# Side chains at a nanobody interface with L1c

The target was L1c from Saccharomycetales, possibly a single domain of it: MAPNTSRKQKITKTFTVDVSSPVENGVFDPAAYAKYLIDHIKVEGAVGNLGNAVTVQENGSVVTVVSTTKFSGKYLKYLTKKYLKKNQLRDWIRFVSTKTNEYKLSFYQVTPEDEEEDEE

The starting binder was this nanobody, numbered sequentially along its chain: QVQLQESGGGLVQPGGSLRLSCAASGSSIRNDILGWYRQAPGKQREQVATILVNGTTLYADSVKGRFTISRDNAKNTVYLQMNSLKPEDTAVYYCNALSRIAPGRLRDSWGQGTQVTVSS

The predicted pose of the binder on its target:
């Protein structure tokens, strides 16, 4: 008995990446990230082959990937980490799952400037 | 940890120019994300310009084309060249450094600010 039959059926999956935090802090361009995804997502083993199978849109500070082909959150995480590394942001920003197929970019934990003197 | 001190603010007429400097001490800014922020009376602090470790710059829409952020790692200094100044640019300008202090831990350092007033 096949477990889930989603591989045998064409189903539409939607993935979102909320990039508002790094955008508000001036370190991230959602359009550049969306273009990177468009240029690097492989369909049938080839980049530049999205056609109608995968679309990437940015709307404000949310980047959305809609796919009817094999595409996973793990693959989105991989591409996003590569993008962050290319822009030397990998050590600053992490890719966090908030719900199934919903993600956000967050800074690592920030220590206050005057941590030694604890202010209230 | 890094200490930041802004300078170069002042009173200037509309259409004029100023160059802000932010001298860093205590540690090198070479591997930091650097930025300029501003806060006008009664408003929240807003991002103005950011320069990433790889030299990529990002600007608020309101200053794009008029302001230029740059860094001189040898002098441990970050600059903001402000051209075509408008009364709306009147604010206290703050220098910011976001530093990696340990794996998974960042430090957010701020200067004391320098006043820029654009008035006829």
């Amino acid at each position: 008995m096949a477990p889930n039959t989603s591989r045998k059926q064409k189903i539409t999956k939607t993935f979102t990446v909320d990039v508002s935090s790094p955008v508000e802090n001036g370190v991230f361009d959602p359009a550049a990230y969306a273009k990177y995804l468009i240029d690097h997502i492989k369909v049938e083993g080839a980049v530049g082959n999205l056609g109608n199978a995968v679309t990437v849109q940015e709307n404000g500070s949310v980047v959305t990937v809609v796919s009817t082909t094999k595409f996973s959150g793990k693959y989105l995480k991989y591409l996003t980490k590569k993008y962050l590394k290319k822009n030397q942001l990998r050590d600053w920003i992490r890719f966090v799952s908030t719900k199934t197929n919903e993600y956000k970019l967050s800074f690592y934990q920030v220590t206050p400037e005057d941590e030694e003197e604890d202010e209230e | 940890q890094v200490q930041l001190q802004e300078s170069g603010g002042g009173l200037v007429q509309p259409g004029g120019s100023l160059r802000l400097s932010c001298a860093a001490s205590g540690s090198s800014i070479r591997n930091d994300i650097l930025g300029w922020y501003r806060q006008a009376p009664g408003k929240q602090r807003e991002q103005v310009a950011t320069i990433l470790v790889n030299g990529t710059t990002l600007y608020a829409d309101s200053v794009k084309g008029r302001f230029t952020i740059s860094r001189d790692n040898a002098k441990n200094t970050v600059y903001l060249q402000m051209n075509s100044l408008k009364p709306e640019d009147t604010a206290v300008y703050y220098c910011n450094a976001l530093s990696r202090i340990a794996p998974g831990r960042l430090r957010d350092s701020w200067g004391q600010g320098t006043q820029v007033t654009v008035s006829s």

All structures and changes in binding described here were computed, and none was checked by experiment.

## CDR2 and CDR3 against the target

Round 1 combined L58→P in CDR2 with L106→V in CDR3, and predicted recognition of the target was far poorer. L58 had rested on target G26, V27 and F28. L106 had packed against target W92, F107, Y108 and V110, with backbone hydrogen bonds to Q109 and T111. The variant could not be placed reliably. Proline restricts the backbone and valine shortens the side chain, so either could have been responsible.

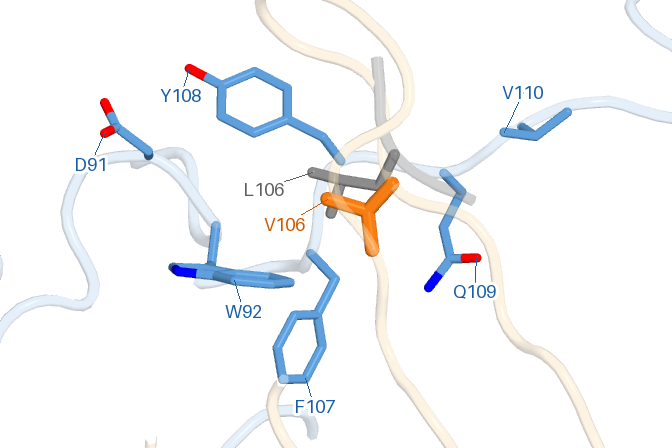
L106→V near target W92, F107, Y108 and V110, with the old side chain gray, the new one orange and target residues blue. Each close-up shows one of several predicted models, with close polar atoms joined by dashes; only those that persist from model to model count as bonds in the text.

Round 2 made R100→K in CDR3, and predicted affinity increased relative to the starting sequence. Like arginine, lysine packed on target D91 and W92 and formed a salt bridge with D91. Binder R105 lost a hydrogen bond to target T111, so the contacts did not explain the gain. This variant became the parent sequence, the reference for subsequent mutations.

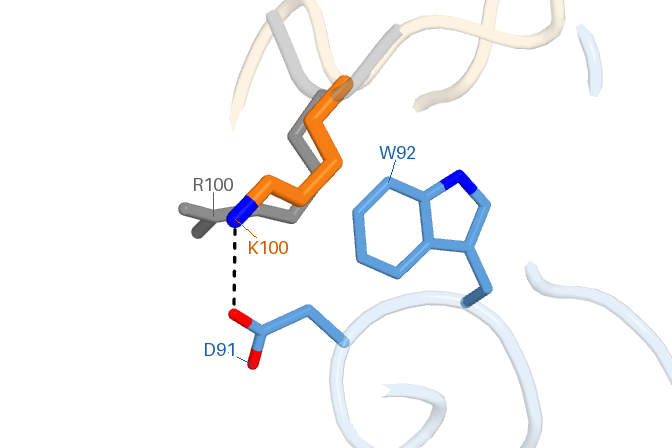
R100→K beside target D91 and W92.

Round 3 paired L52→S in CDR2 with G104→A in CDR3. The variant was dropped, as it was predicted to bind much worse. L52 had packed on target V27 and L89, while G104 only grazed Y108 and Q109. No dependable complex emerged. A small polar serine would cover that hydrophobic patch poorly, although the alanine's effect could not be separated.

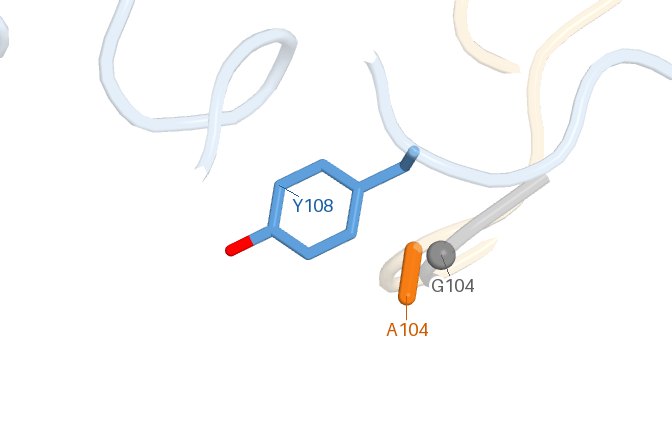
G104→A near target Y108.

## The CDR3 loop and its CDR2 neighbor

Round 4 introduced I101→F, P103→R and L106→Y, all in CDR3, and modelled recognition was better. I101 had hardly reached target T111, whereas F101 packed on V110, E115 and D118. P103 had made no lasting contact. R103 formed a salt bridge with target D91, packed on I93 and R94, and hydrogen-bonded to the backbone of R90, despite their like charges.

Y106 kept the leucine's contacts with target F107 and Y108, added Q109, and both touched and hydrogen-bonded to N25. The binder shifted: its backbone at 106 now paired with target Y108 and V110, G104 paired with W92 and Y108, and L98 left W92. Larger side chains apparently reached more surface, but this round could not divide the credit. All three entered the parent sequence.

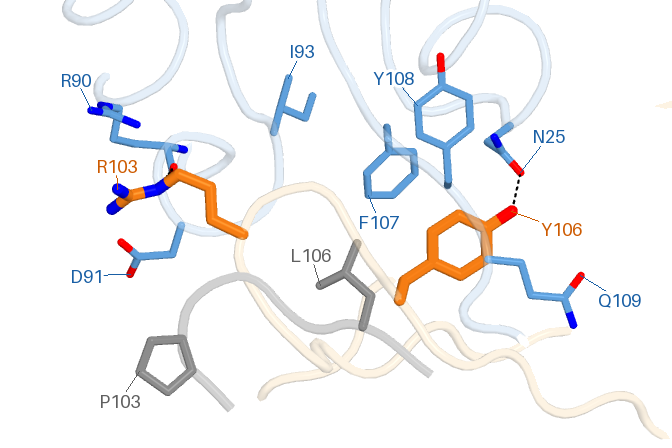
L106→Y and P103→R among target N25, R90, D91, I93, F107 and Y108.

Round 5 tried L58→D in CDR2, and computed affinity fell sharply below that of the parent sequence. The leucine had lain on target V27, F28 and D29, and the variant had no reliable placement. Aspartate probably fitted badly because it put a charge against nonpolar residues and beside another acid.

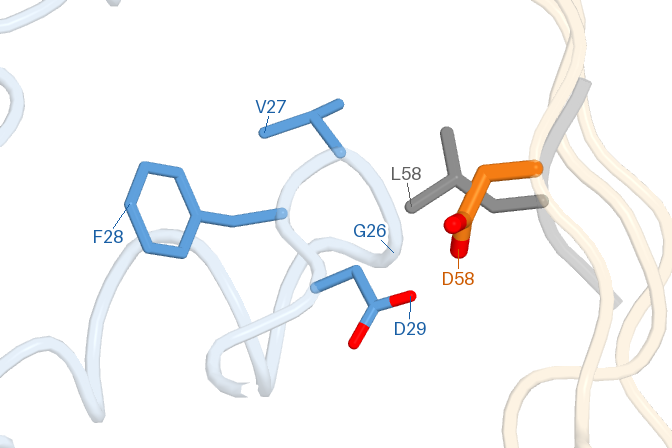
L58→D near target G26, V27, F28 and D29.

Round 6 reversed an earlier mutation with F101→I, which was predicted to bind worse and was discarded. The ring had packed on target V110, E115 and D118, while isoleucine held no persistent contact. Binder R103 also lost its hold on target R90 and I93, and new contacts from binder N54 and L98 did not compensate. This isolated a benefit of F101, probably its longer reach.

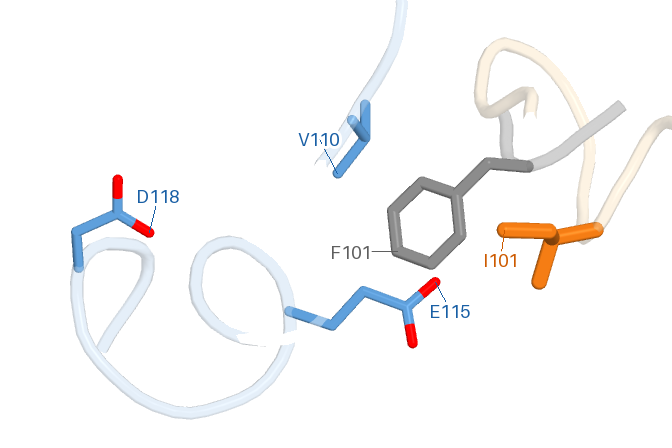
F101→I beside target V110, E115 and D118.

Round 7 combined Y106→F and R107→V in CDR3, and predicted recognition was poorer. Lacking the hydroxyl, F106 made no hydrogen bond to target N25. It packed on W92 and Y108, but lost F107, Q109 and the backbone pairing with Y108. Binder R107 had touched target V110, whereas valine made no stable contact. Either loss could have mattered, and neither mutation was kept.

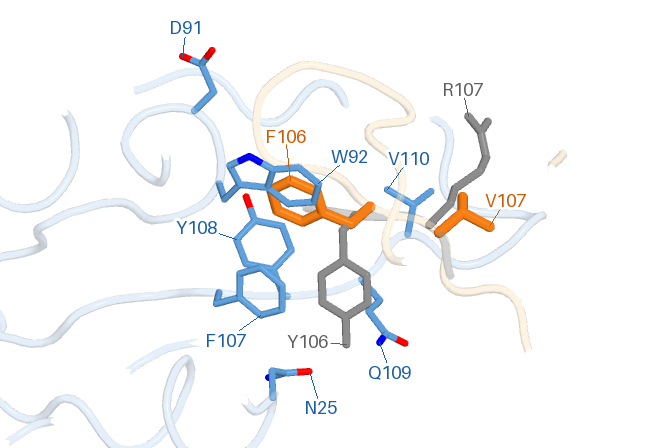
Y106→F and R107→V near target N25, W92, F107, Y108 and V110.

Round 8 made K100→L in CDR3, and predicted affinity rose above that of the parent sequence. By then the lysine packed on target D91 and W92 without its earlier salt bridge, and leucine kept that packing. Binder Q47 and N54 gained hydrogen bonds to the target backbone at G26 and K86, respectively, while R103 lost contacts with R90 and I93. With R103 available to pair with D91, a nonpolar residue plausibly suited the tryptophan better than an unpaired charge. L100 was carried forward.

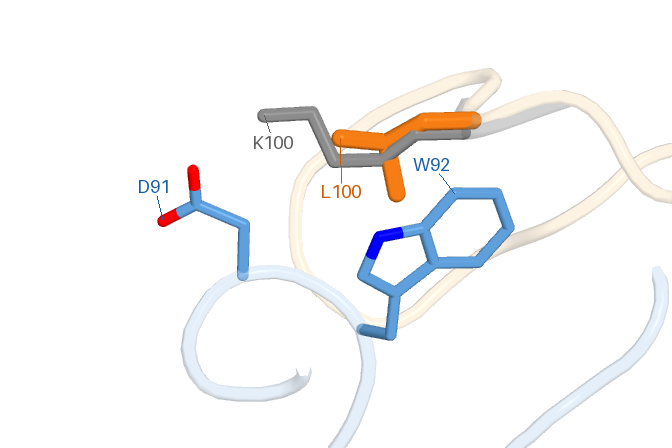
K100→L against target D91 and W92.

## The V27 patch and the Y108 strand of contacts

Round 9 paired L52→K in CDR2 with S99→Y in CDR3. The variant was set aside, with far weaker predicted binding. L52 had packed on target V27, N87 and L89, but lysine kept only L89, and the new hydrogen bonds from binder Q47 and N54 disappeared. Y99, like serine, merely brushed target W92. The contacts pointed toward the lysine, without isolating it.

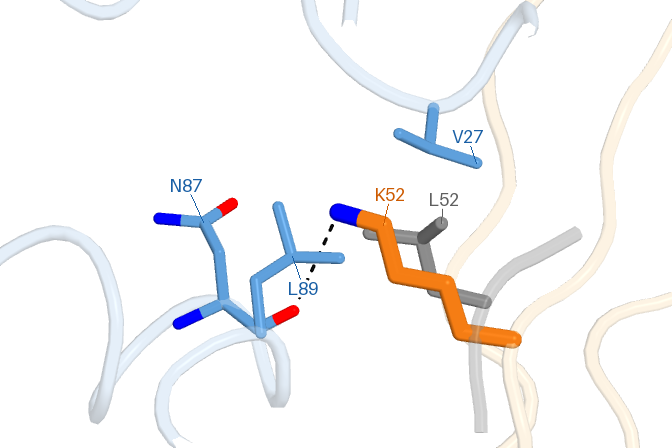
L52→K near target V27, N87 and L89.

Round 10 combined T56→I in CDR2 with Y106→L in CDR3, and modelled recognition was much poorer. T56 had scarcely touched target N87, whereas Y106 had hydrogen-bonded to N25 and packed on W92, F107, Y108 and Q109. No trustworthy complex was obtained. Leucine had served at 106 in the starting design, but the shifted interface may have depended on tyrosine; I56 could also have contributed.

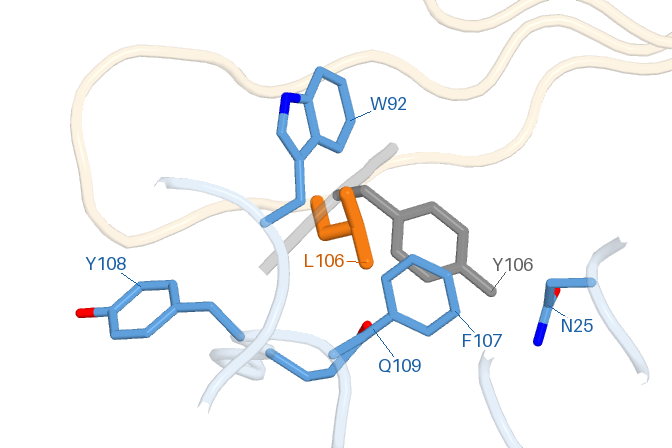
Y106→L among target N25, W92, F107, Y108 and Q109.

Round 11 made I33→T in CDR1 and R105→Y in CDR3, and expected affinity dropped far below that of the parent sequence. I33 had packed on target V27 and W92, and R105 had lain on Y108 with a salt bridge to D114. The variant's position on the target was uncertain. One mutation reduced hydrophobic surface and the other removed a charge, leaving two plausible causes.

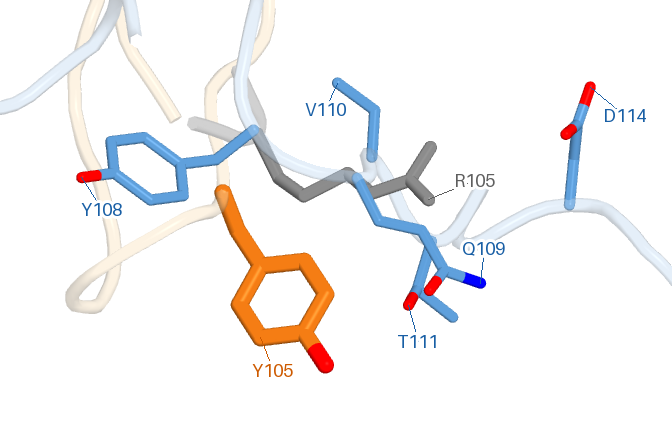
R105→Y near target Y108, V110 and D114.

Round 12 tried D108→T in CDR3, which brought neither gain nor loss in predicted binding. The aspartate had hydrogen-bonded to target Q109, which threonine only skimmed, and binder R103 left target R94. That hydrogen bond therefore seemed dispensable. The parent sequence stayed unchanged.

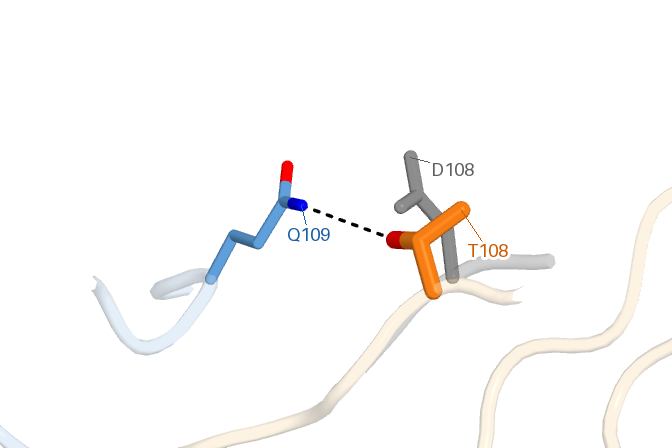
D108→T beside target Q109.

Round 13 made R105→N in CDR3, and predicted recognition was far poorer. Asparagine kept neither the packing on target Y108 nor the salt bridge to D114. Losses spread: binder L58 left target D29, F101 left V110 and R103 left R94. Arginine's length and charge probably helped seat the loop, which also fitted round 11. The mutation was rejected.

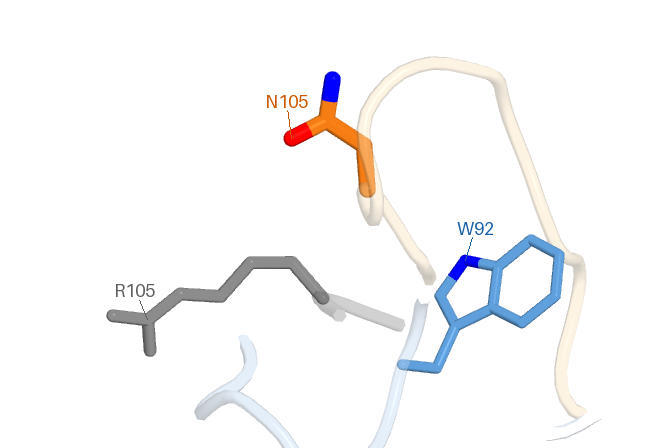
R105→N with target W92, showing the old binder superimposed on the new pose.

## Around target L89, D91 and W92

Round 14 combined L52→W in CDR2 with S99→R and G104→R in CDR3, and computed affinity decreased greatly against the parent sequence. L52 had covered target V27, N87 and L89, S99 had made only glancing contact with W92, and the G104 backbone had paired with D91 and Y108. No credible placement was found. Every replacement added bulk, so crowding was possible, but no single mutation could be blamed.

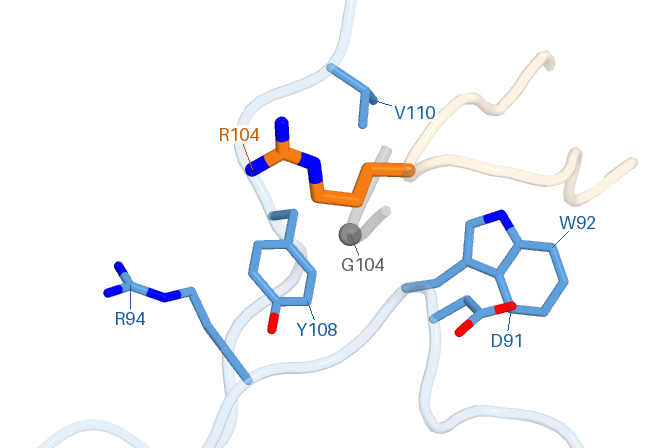
G104→R near target D91, W92, R94 and Y108.

Round 15 tried L100→F in CDR3, which was dropped for much weaker predicted binding. Leucine had packed on target D91 and W92, and the variant yielded no reliable complex. Arginine, lysine and leucine had all been accommodated here, suggesting that the site accepted a flexible aliphatic chain but not a broad, rigid ring.

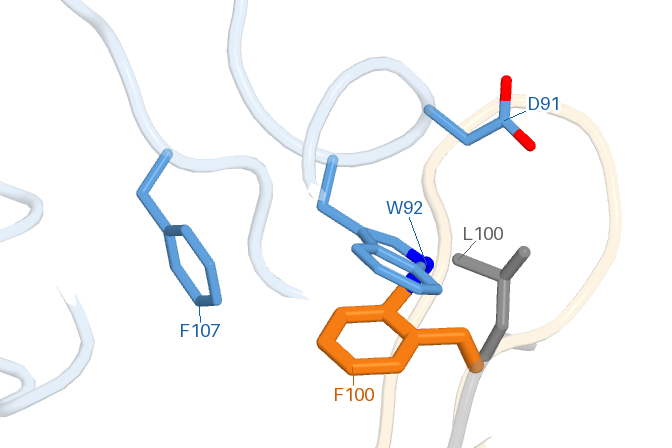
L100→F near target D91, W92 and F107.

Round 16 made L52→I in CDR2, and modelled recognition was far poorer. Isoleucine retained target L89 but lost V27 and N87, and binder Q47 lost its hydrogen bond to the G26 backbone. Isoleucine matches leucine in size but branches nearer the backbone, so shape apparently mattered as well as hydrophobicity. Leucine stayed.

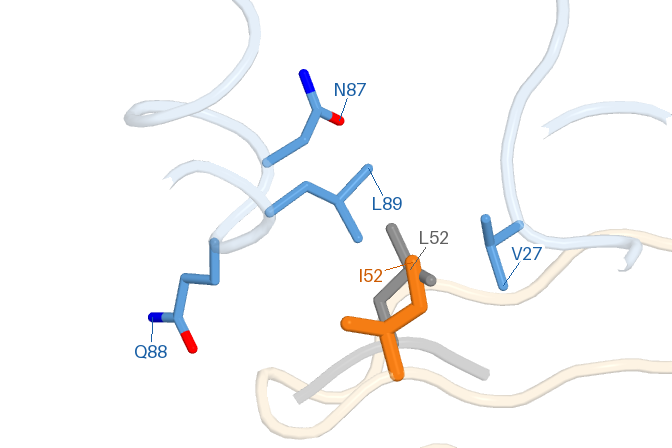
L52→I beside target V27, N87 and L89.

Round 17 tested Y106→H in CDR3, and predicted affinity fell steeply relative to the parent sequence. Tyrosine had bridged from target N25 to W92, F107, Y108 and Q109, while the histidine variant could not be positioned with confidence. The smaller, more polar ring probably could not supply both that packing and the reach to N25. Tyrosine was retained.

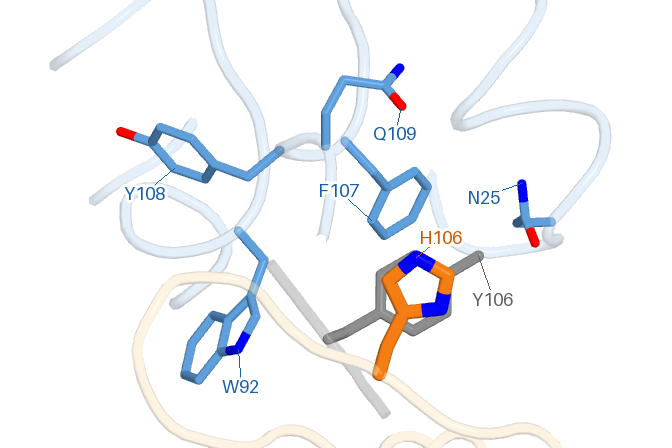
Y106→H among target N25, W92, F107, Y108 and Q109.

Round 18 paired G104→Y with D108→T in CDR3, and the variant was kept, being predicted to bind better. The G104 backbone had hydrogen-bonded to target D91 and Y108. Y104 kept the D91 bond, added one to R90, and packed on D91, I93 and R94. T108 hydrogen-bonded to target Q109, as aspartate had, while binder R107 lost a salt bridge to target E115. Since D108→T alone had been neutral on the same parent sequence, the tyrosine probably supplied the gain by covering surface that glycine could not.

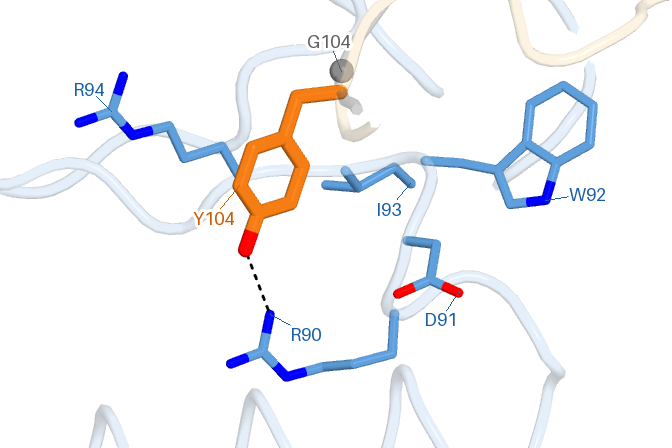
G104→Y against target R90, D91, I93 and R94.

## What L1c asks of a binder

The round 18 variant was the best overall, with a confidently modelled interface and far stronger predicted binding than the start. It carried R100→L, I101→F, P103→R, G104→Y, L106→Y and D108→T.

Its sequence was: QVQLQESGGGLVQPGGSLRLSCAASGSSIRNDILGWYRQAPGKQREQVATILVNGTTLYADSVKGRFTISRDNAKNTVYLQMNSLKPEDTAVYYCNALSLFARYRYRTSWGQGTQVTVSS

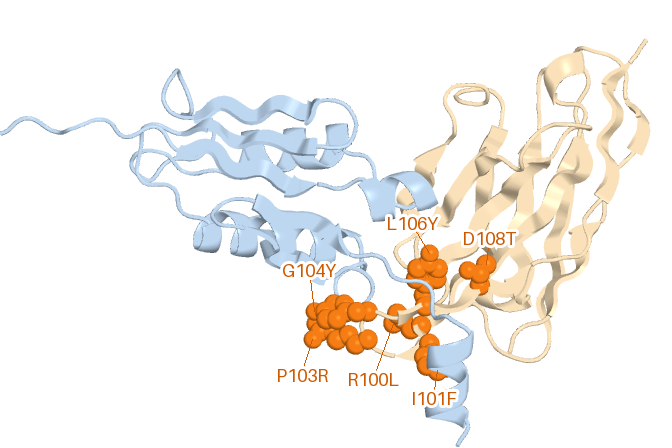
The final complex, with the target pale blue, the binder pale orange and side chains that differ from the start as orange spheres.

The predictions favored keeping hydrophobic cover over target V27, F28, L89 and W92. Binder L52 and L58 supplied much of it, together with I33, which was never varied alone. At 100, leucine was the preferred partner for target D91 and W92.

Elsewhere in CDR3, they favored long or aromatic side chains: F101 toward target V110, E115 and D118, Y104 across D91, I93 and R94, and Y106 between N25 and the F107–Q109 segment, with its backbone paired to the target's. R103 provided a salt bridge to D91, though its own benefit was never isolated. Arginine was favored at 105, where it packed on target Y108 and V110 in the final model, without the D114 salt bridge. Position 108 accepted aspartate or threonine.

The predictions argued against replacing L52, even with isoleucine, and against an acid at 58, phenylalanine at 100, or smaller residues at 101, 105 and 106. They favored added bulk where it reached uncovered target surface, and a close match in shape where the binder was already tightly packed.